Side-chain edits in a minibinder designed against a bacterial S1 domain

The S1 motif domain of Bdellovibrio bacteriovorus polyribonucleotide nucleotidyltransferase posed a problem of mixed chemistry. Its strands and loops displayed aromatic and aliphatic side chains among acidic and basic ones, so a binder had to cover nonpolar surface while accommodating charges that are costly to remove from water. All structures and binding changes described here came from computation, and none was observed experimentally.

Target sequence: GKTYKGRIVKIAEFGAFVEILPNTQGLLHISEISNERVRAVSDVLKEGEIIDVKVLEVDRSGRVKLSRK

Starting design, a helical minibinder of 93 residues: SMYRKKLEKLIFKVQFLAWDMIQKGKLDEEMSEENLEKLMKELTTDEGIDIVEKVLKKRGLTIDELEEIYDNDEEEFIEFMKDARKEVKRRQQ

Structure prediction before any mutation:
């Protein structure tokens, strides 16, 4: 998968929502943040942070599953 | 297992659609921002699998049928989400 620069727009207990393109958001699930166990999303990510992510899957409505592994 | 992985994919779809609804303001009394955030959170737990399975059985749907509904009939998928929200609420009483 292609790597995108994405901006974190929302932190939740289950992951982070990341804007990768204008009007295109993906979900970076907590299990996809690192190969090592992550106890809390907020320990390793912050709103507004720019991160590199890969696209794992795109649904028909353009909603995107992301990974940072 | 493959079955559990399919259920986890459904949970992801619920969580993302819930967030999408909040962002677009597709809200009402039942599907308020608060209720959708609670749904997203509660489906993250080990109970989330049980909740989705119970609602699938209640509605007589297979996983594959619900995935097709997600792709082709978003309003019917939202009806599934309403049932899931009711189950979350029931378990917290």
């Amino acid at each position: 998968g292609k790597t995108y620069k994405g901006r974190i727009v929302k932190i939740a207990e289950f992951g982070a929502f990341v804007e990768i393109l204008p009007n295109t958001q993906g979900l970076l699930h907590i299990s996809e943040i690192s190969n090592e166990r992550v106890r809390a999303v907020s320990d390793v990510l912050k709103e507004g942070e720019i991160i590199d992510v890969k696209v794992l899957e795109v649904d028909r409505s353009g909603r995107v599953k992301l990974s940072r592994k | 297992s493959m079955y559990r992985k399919k259920l986890e994919k459904l949970i992801f779809k619920v969580q993302f659609l819930a967030w999408d609804m909040i962002q677009k303001g597709k809200l009402d009394e039942e599907m308020s921002e608060e209720n959708l955030e609670k749904l997203m959170k509660e489906l993250t737990t080990d109970e989330g699998i049980d909740i989705v399975e119970k609602v699938l059985k209640k509605r007589g749907l297979t996983i594959d049928e619900l995935e097709e509904i997600y792709d082709n009939d978003e309003e019917e998928f939202i009806e599934f989400m309403k049932d899931a929200r009711k189950e979350v609420k029931r378990r917290q009483q």

Trial 1 introduced p.Phe16Met in binder helix 1, where the phenylalanine lay against target Phe17, Gly26, Leu27, Arg63 and Val64. Predicted affinity increased, and the variant became the current lead. Methionine retained only target Leu27 and Arg63, while binder Met40 gained contact with target Phe17. A flexible chain may have fitted these strands better than a rigid ring, despite touching less of them.

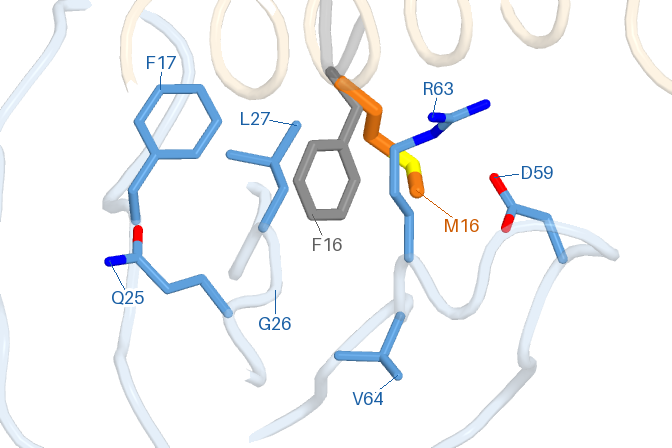
The p.Phe16Met edit, with the old side chain gray, the new one orange and target residues, including Phe17, Leu27 and Arg63, blue. The close-ups each come from a single predicted structure, whose polar contacts are dashed; the text follows the consensus of the predictions, so the two can differ.

Trial 2 made p.Lys9Asp in helix 1, replacing a lysine with no lasting target contact. The edit was predicted to improve binding and was kept. The aspartate formed a salt bridge with target Lys65, suggesting that the charge reversal supplied a missing attraction.

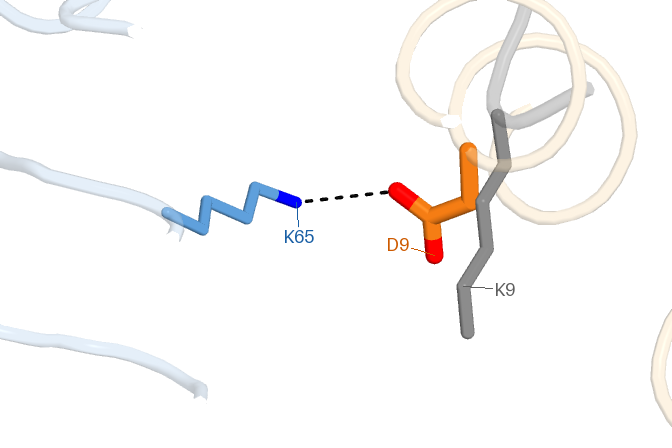
The p.Lys9Asp edit beside target Lys65.

Trial 3 combined p.Met16Phe and p.Trp19Tyr in helix 1. The methionine had touched target Leu27 and Arg63, and the tryptophan had rested on target Lys10 and Phe17 while hydrogen bonding to Gln25. Predicted affinity decreased sharply, and both edits were dropped. Phenylalanine regained its original contacts and tyrosine kept the tryptophan's partners, but binder Glu37 lost its salt bridge to target Lys10. Trial 1 implicated phenylalanine in the loss, although tyrosine's share could not be separated.

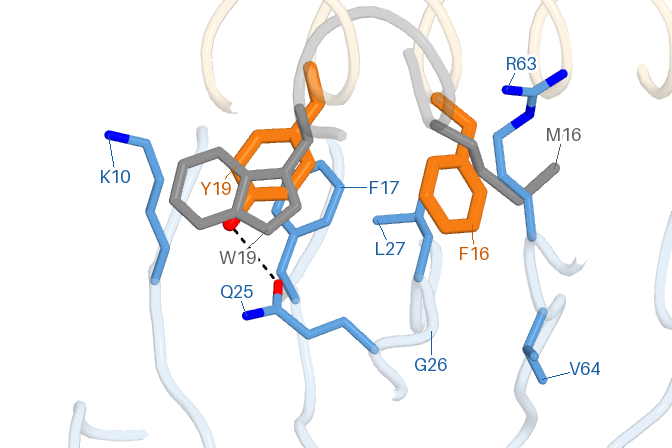
The p.Met16Phe and p.Trp19Tyr edits near target Lys10, Phe17, Gln25, Leu27 and Arg63.

Trial 4 paired p.Lys41Leu with p.Thr44Ser in helix 2. The lysine had lain against target Glu13 and formed a salt bridge with it, while the threonine touched target Phe14. The pair was expected to enhance affinity and entered the current lead. Leucine and serine touched the same loop residues, without the salt bridge. These contacts did not explain the gain, and neither edit could be credited alone.

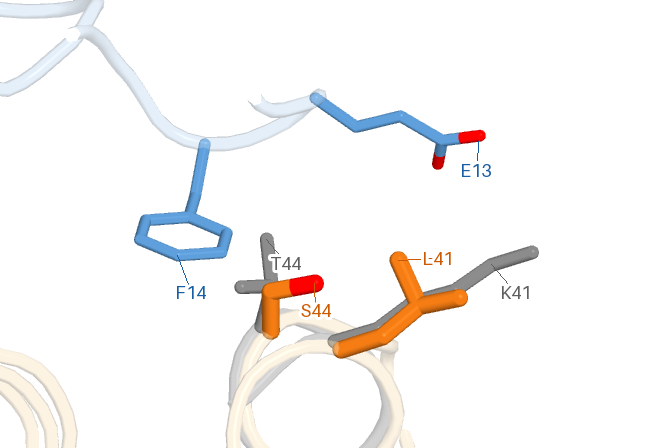
The p.Lys41Leu and p.Thr44Ser edits with target Glu13 and Phe14.

In trial 5, p.Arg85Leu replaced a helix 5 arginine that made no consistent contact with the target. It was predicted to impair binding and was discarded. Leucine also lacked a partner, although binder Met16 gained contact with target Phe17. The interface offered no clear reason for the decline.

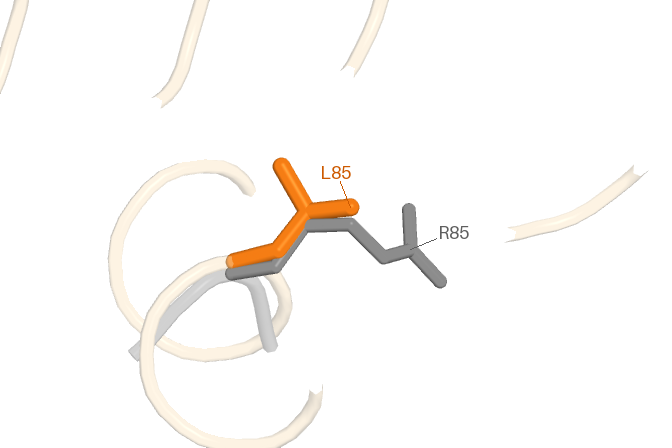
The p.Arg85Leu edit, with no target residue near enough to draw.

Trial 6 applied p.Met40Ala to helix 2, where methionine spanned target Phe14 and Phe17. A large decrease in predicted affinity followed, so methionine stayed. Alanine reached only target Phe14, and binder Ser44 lost contact with that ring. The longer chain probably filled space beside both aromatic residues that a methyl group could not.

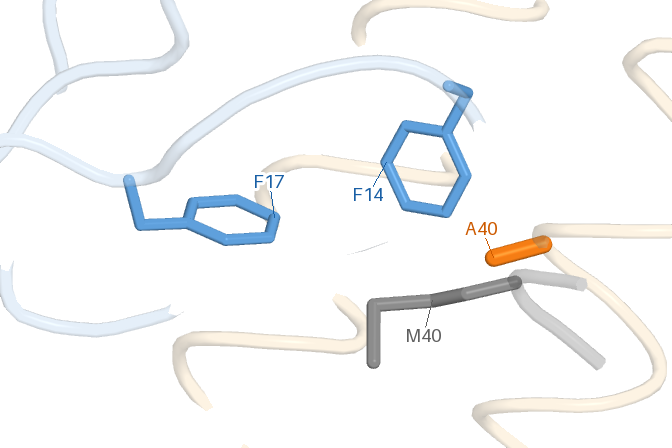
The p.Met40Ala edit with target Phe14 and Phe17.

Trial 7 tested p.Trp19Gln, replacing the indole that met target Lys10, Phe17 and Gln25. The edit was expected to reduce affinity greatly and was not retained. Glutamine hydrogen bonded to target Lys10 and touched Phe17, which binder Met16 now also reached, but the bond to target Gln25 was gone. A small amide apparently could not replace a broad ring that offered both nonpolar surface and a hydrogen bond.

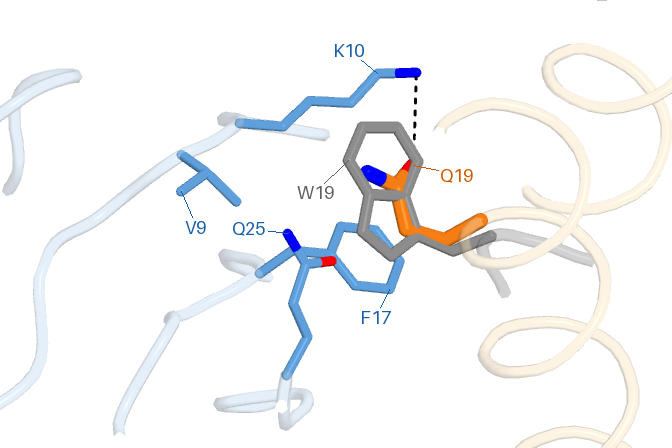
The p.Trp19Gln edit among target Val9, Lys10, Phe17 and Gln25.

Trial 8 made p.Tyr70Phe in helix 4. The tyrosine had leaned on target Asp59 and hydrogen bonded to both Asp59 and Arg63. Predicted affinity decreased steeply, leaving the current lead in place. Phenylalanine instead touched target Ser61 and Arg63. Binder Asp71 gained a salt bridge to target Arg60, while binder Asp20 ceased to pack against target Arg63. Since only a hydroxyl had been removed, its hydrogen bonds were the likely source of tyrosine's advantage.

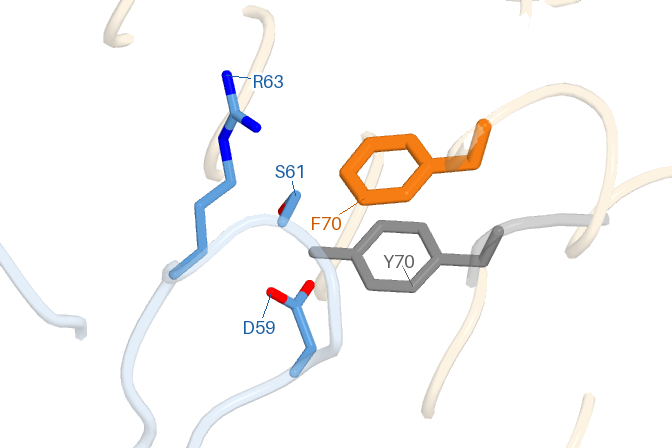
The p.Tyr70Phe edit with target Asp59, Ser61 and Arg63.

Trial 9 joined p.Tyr70Trp with p.Glu74Gly. The tyrosine had bonded to target Asp59 and Arg63, and the helix 5 glutamate had formed a salt bridge with that arginine. The pair was predicted to impair binding severely and was rejected. No reliable binding arrangement emerged, so new contacts could not be assigned. Removing both partners of target Arg63 was a plausible cause, though neither edit was isolated.

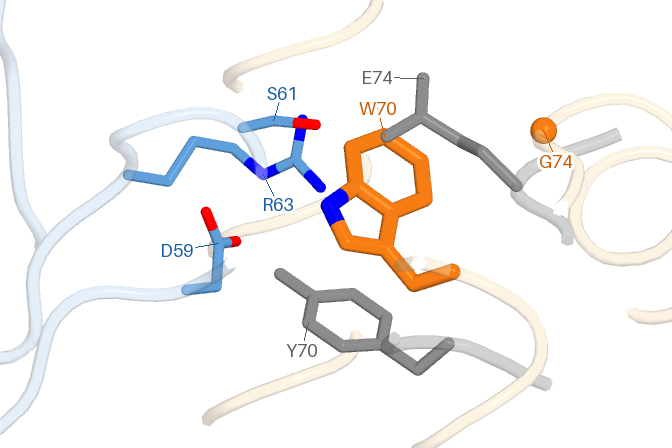
The p.Tyr70Trp and p.Glu74Gly variant overlaid on the earlier design's pose, with target Asp59, Ser61 and Arg63.

Trial 10 introduced p.Phe12Met in helix 1, where the ring contacted target Leu27, His29 and Lys65. Predicted affinity increased, and this variant became the current lead. The new methionine kept target Leu27 and His29, while binder Met16 took up contact with target Lys65. A pliable chain may have let the helix settle more comfortably on the strands.

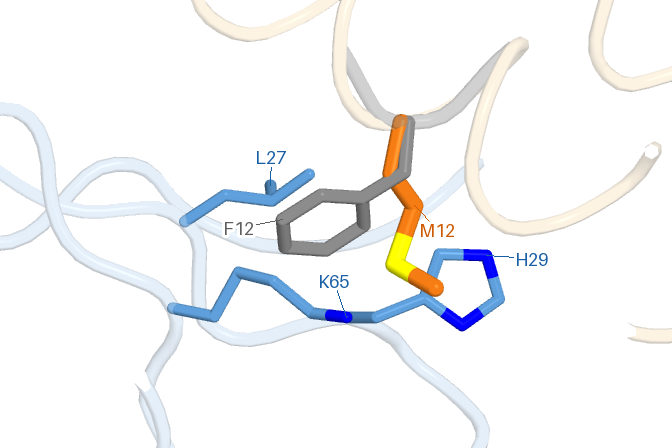
The p.Phe12Met edit with target Leu27, His29 and Lys65.

In trial 11, p.Met16Trp replaced the methionine now resting on target Leu27 and Lys65. It was expected to reduce affinity substantially and was set aside. The variant could not be placed on the target with confidence. The indole was probably too bulky, consistent with the earlier preference for methionine over phenylalanine here.

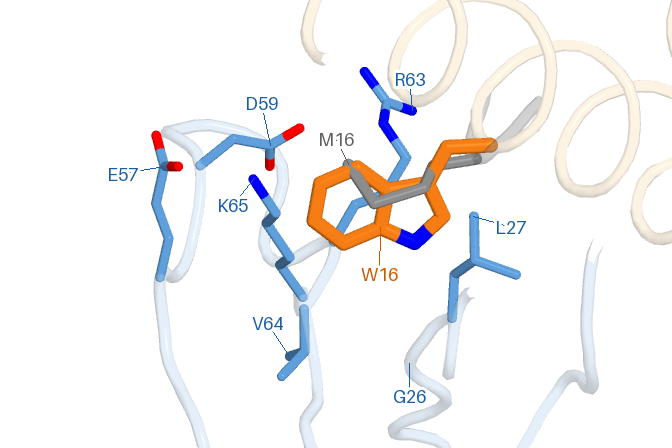
The p.Met16Trp edit near target Leu27, Arg63, Val64 and Lys65.

Trial 12 made p.Asn72Asp in helix 4, where asparagine hydrogen bonded to target Arg60. Predicted affinity was essentially unchanged, and the current lead stood. Aspartate formed a salt bridge with that arginine, which binder Asp71 also touched. At this target loop, the cost of desolvating the charges may have offset their attraction.

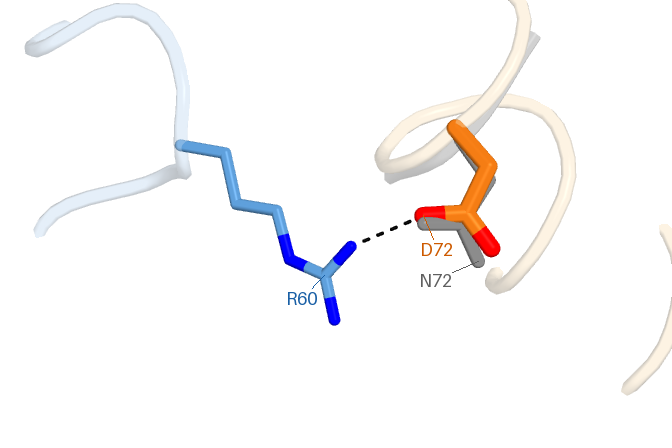
The p.Asn72Asp edit beside target Arg60.

Trial 13 tested p.Leu17Ala at a helix 1 leucine that only grazed target Arg63. The edit was predicted to impair binding strongly, so leucine remained. Alanine's contact was similarly marginal, but binder Glu74 lost its salt bridge to target Arg63. Leucine may have supported the helix packing that positioned this glutamate.

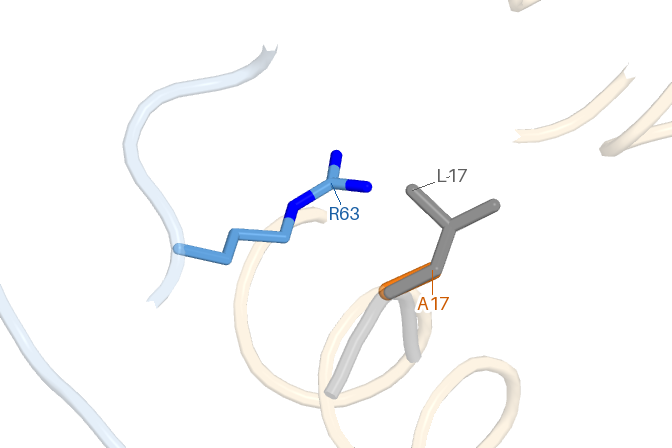
The p.Leu17Ala edit beside target Arg63.

Trial 14 combined p.Gln15Glu in helix 1 with p.Leu41Lys in helix 2. Glutamine had contacted target Phe14, and leucine target Glu13. Predicted affinity decreased greatly, and neither edit was kept. Glutamate still lay against target Phe14, whereas lysine scarcely reached target Glu13. A carboxylate beside an aromatic ring and an acidic residue may have been unfavorable, but its effect could not be separated from the loss of leucine.

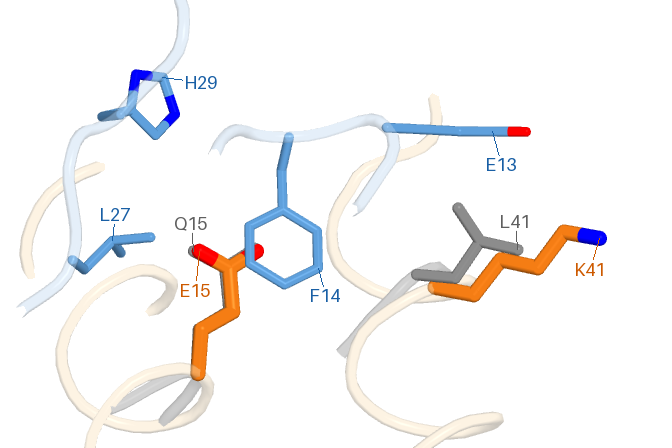
The p.Gln15Glu and p.Leu41Lys edits with target Glu13, Phe14, Leu27 and His29.

In trial 15, p.Asn72Gln lengthened the amide side chain that hydrogen bonded to target Arg60. Predicted binding stayed about the same, and asparagine was retained. Glutamine only brushed the arginine. Together with trial 12, this suggested that the precise interaction there mattered little.

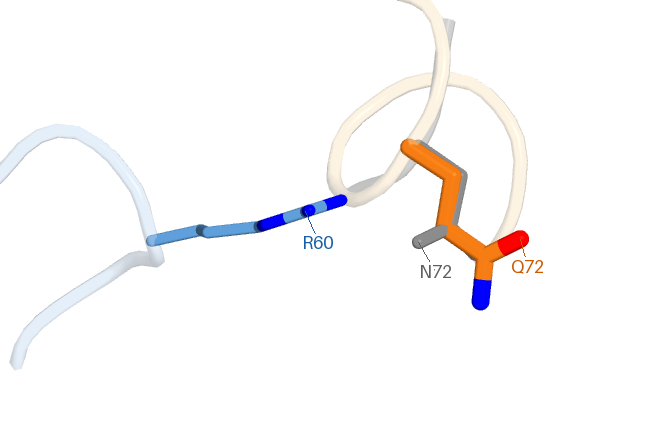
The p.Asn72Gln edit beside target Arg60.

Trial 16 paired p.Met16Arg with p.Glu74Arg. Methionine had touched target Leu27 and Lys65, and glutamate had formed a salt bridge with target Arg63. The combination was expected to reduce affinity sharply and was discarded. No dependable pose was obtained. Repulsion from target Arg63 and Lys65 was a reasonable inference, although the contribution of each edit remained unknown.

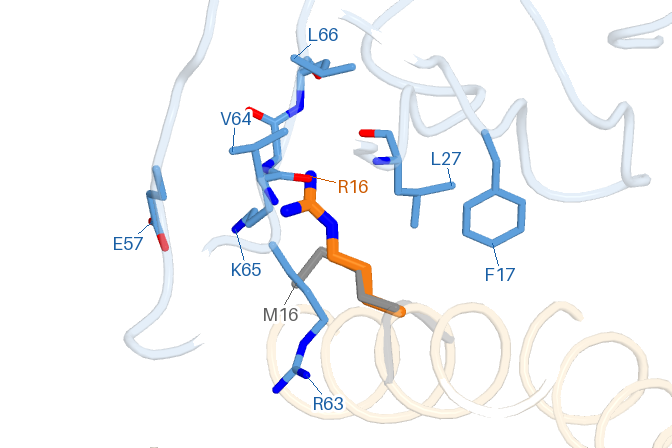
The p.Met16Arg edit, with the variant overlaid on the earlier design's pose, near target Leu27, Arg63 and Lys65.

The best design overall was the trial 10 variant, carrying p.Lys9Asp, p.Phe12Met, p.Phe16Met, p.Lys41Leu and p.Thr44Ser. Its predicted binding was far better than that of the start, and its interface was modelled with confidence.

Final sequence: SMYRKKLEDLIMKVQMLAWDMIQKGKLDEEMSEENLEKLMLELSTDEGIDIVEKVLKKRGLTIDELEEIYDNDEEEFIEFMKDARKEVKRRQQ

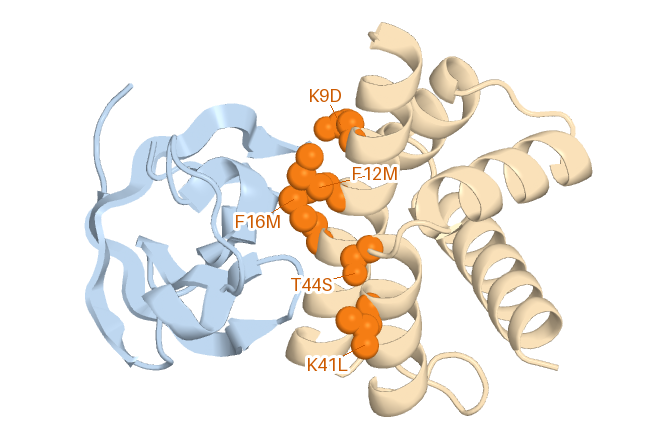
The whole final complex, with the target pale blue, the binder pale orange and side chains that differ from the start as orange spheres.

Overall, the predictions favored flexible nonpolar chains at binder positions 12 and 16 over target Leu27, tryptophan at 19 against target Lys10, Phe17 and Gln25, and methionine at 40 across target Phe14 and Phe17. Binder Gln15, Leu41 and Ser44 were the preferred set along the target's Glu13 and Phe14 loop, though none was tested alone. The favored polar contacts came from binder Tyr70, whose hydroxyl linked target Asp59 and Arg63, and binder Asp9, which paired with target Lys65 despite the nearby target Glu57. Binder Asp20, Glu37 and Glu74 supplied further salt bridges of untested individual value. Binder Leu17 and Arg85 were worth keeping despite little or no direct contact, whereas position 72 accepted asparagine, aspartate or glutamine. The predictions disfavored aromatic bulk at binder positions 12 and 16, smaller side chains at 17, 19 and 40, loss of the hydroxyl at 70, and arginines placed together at 16 and 74.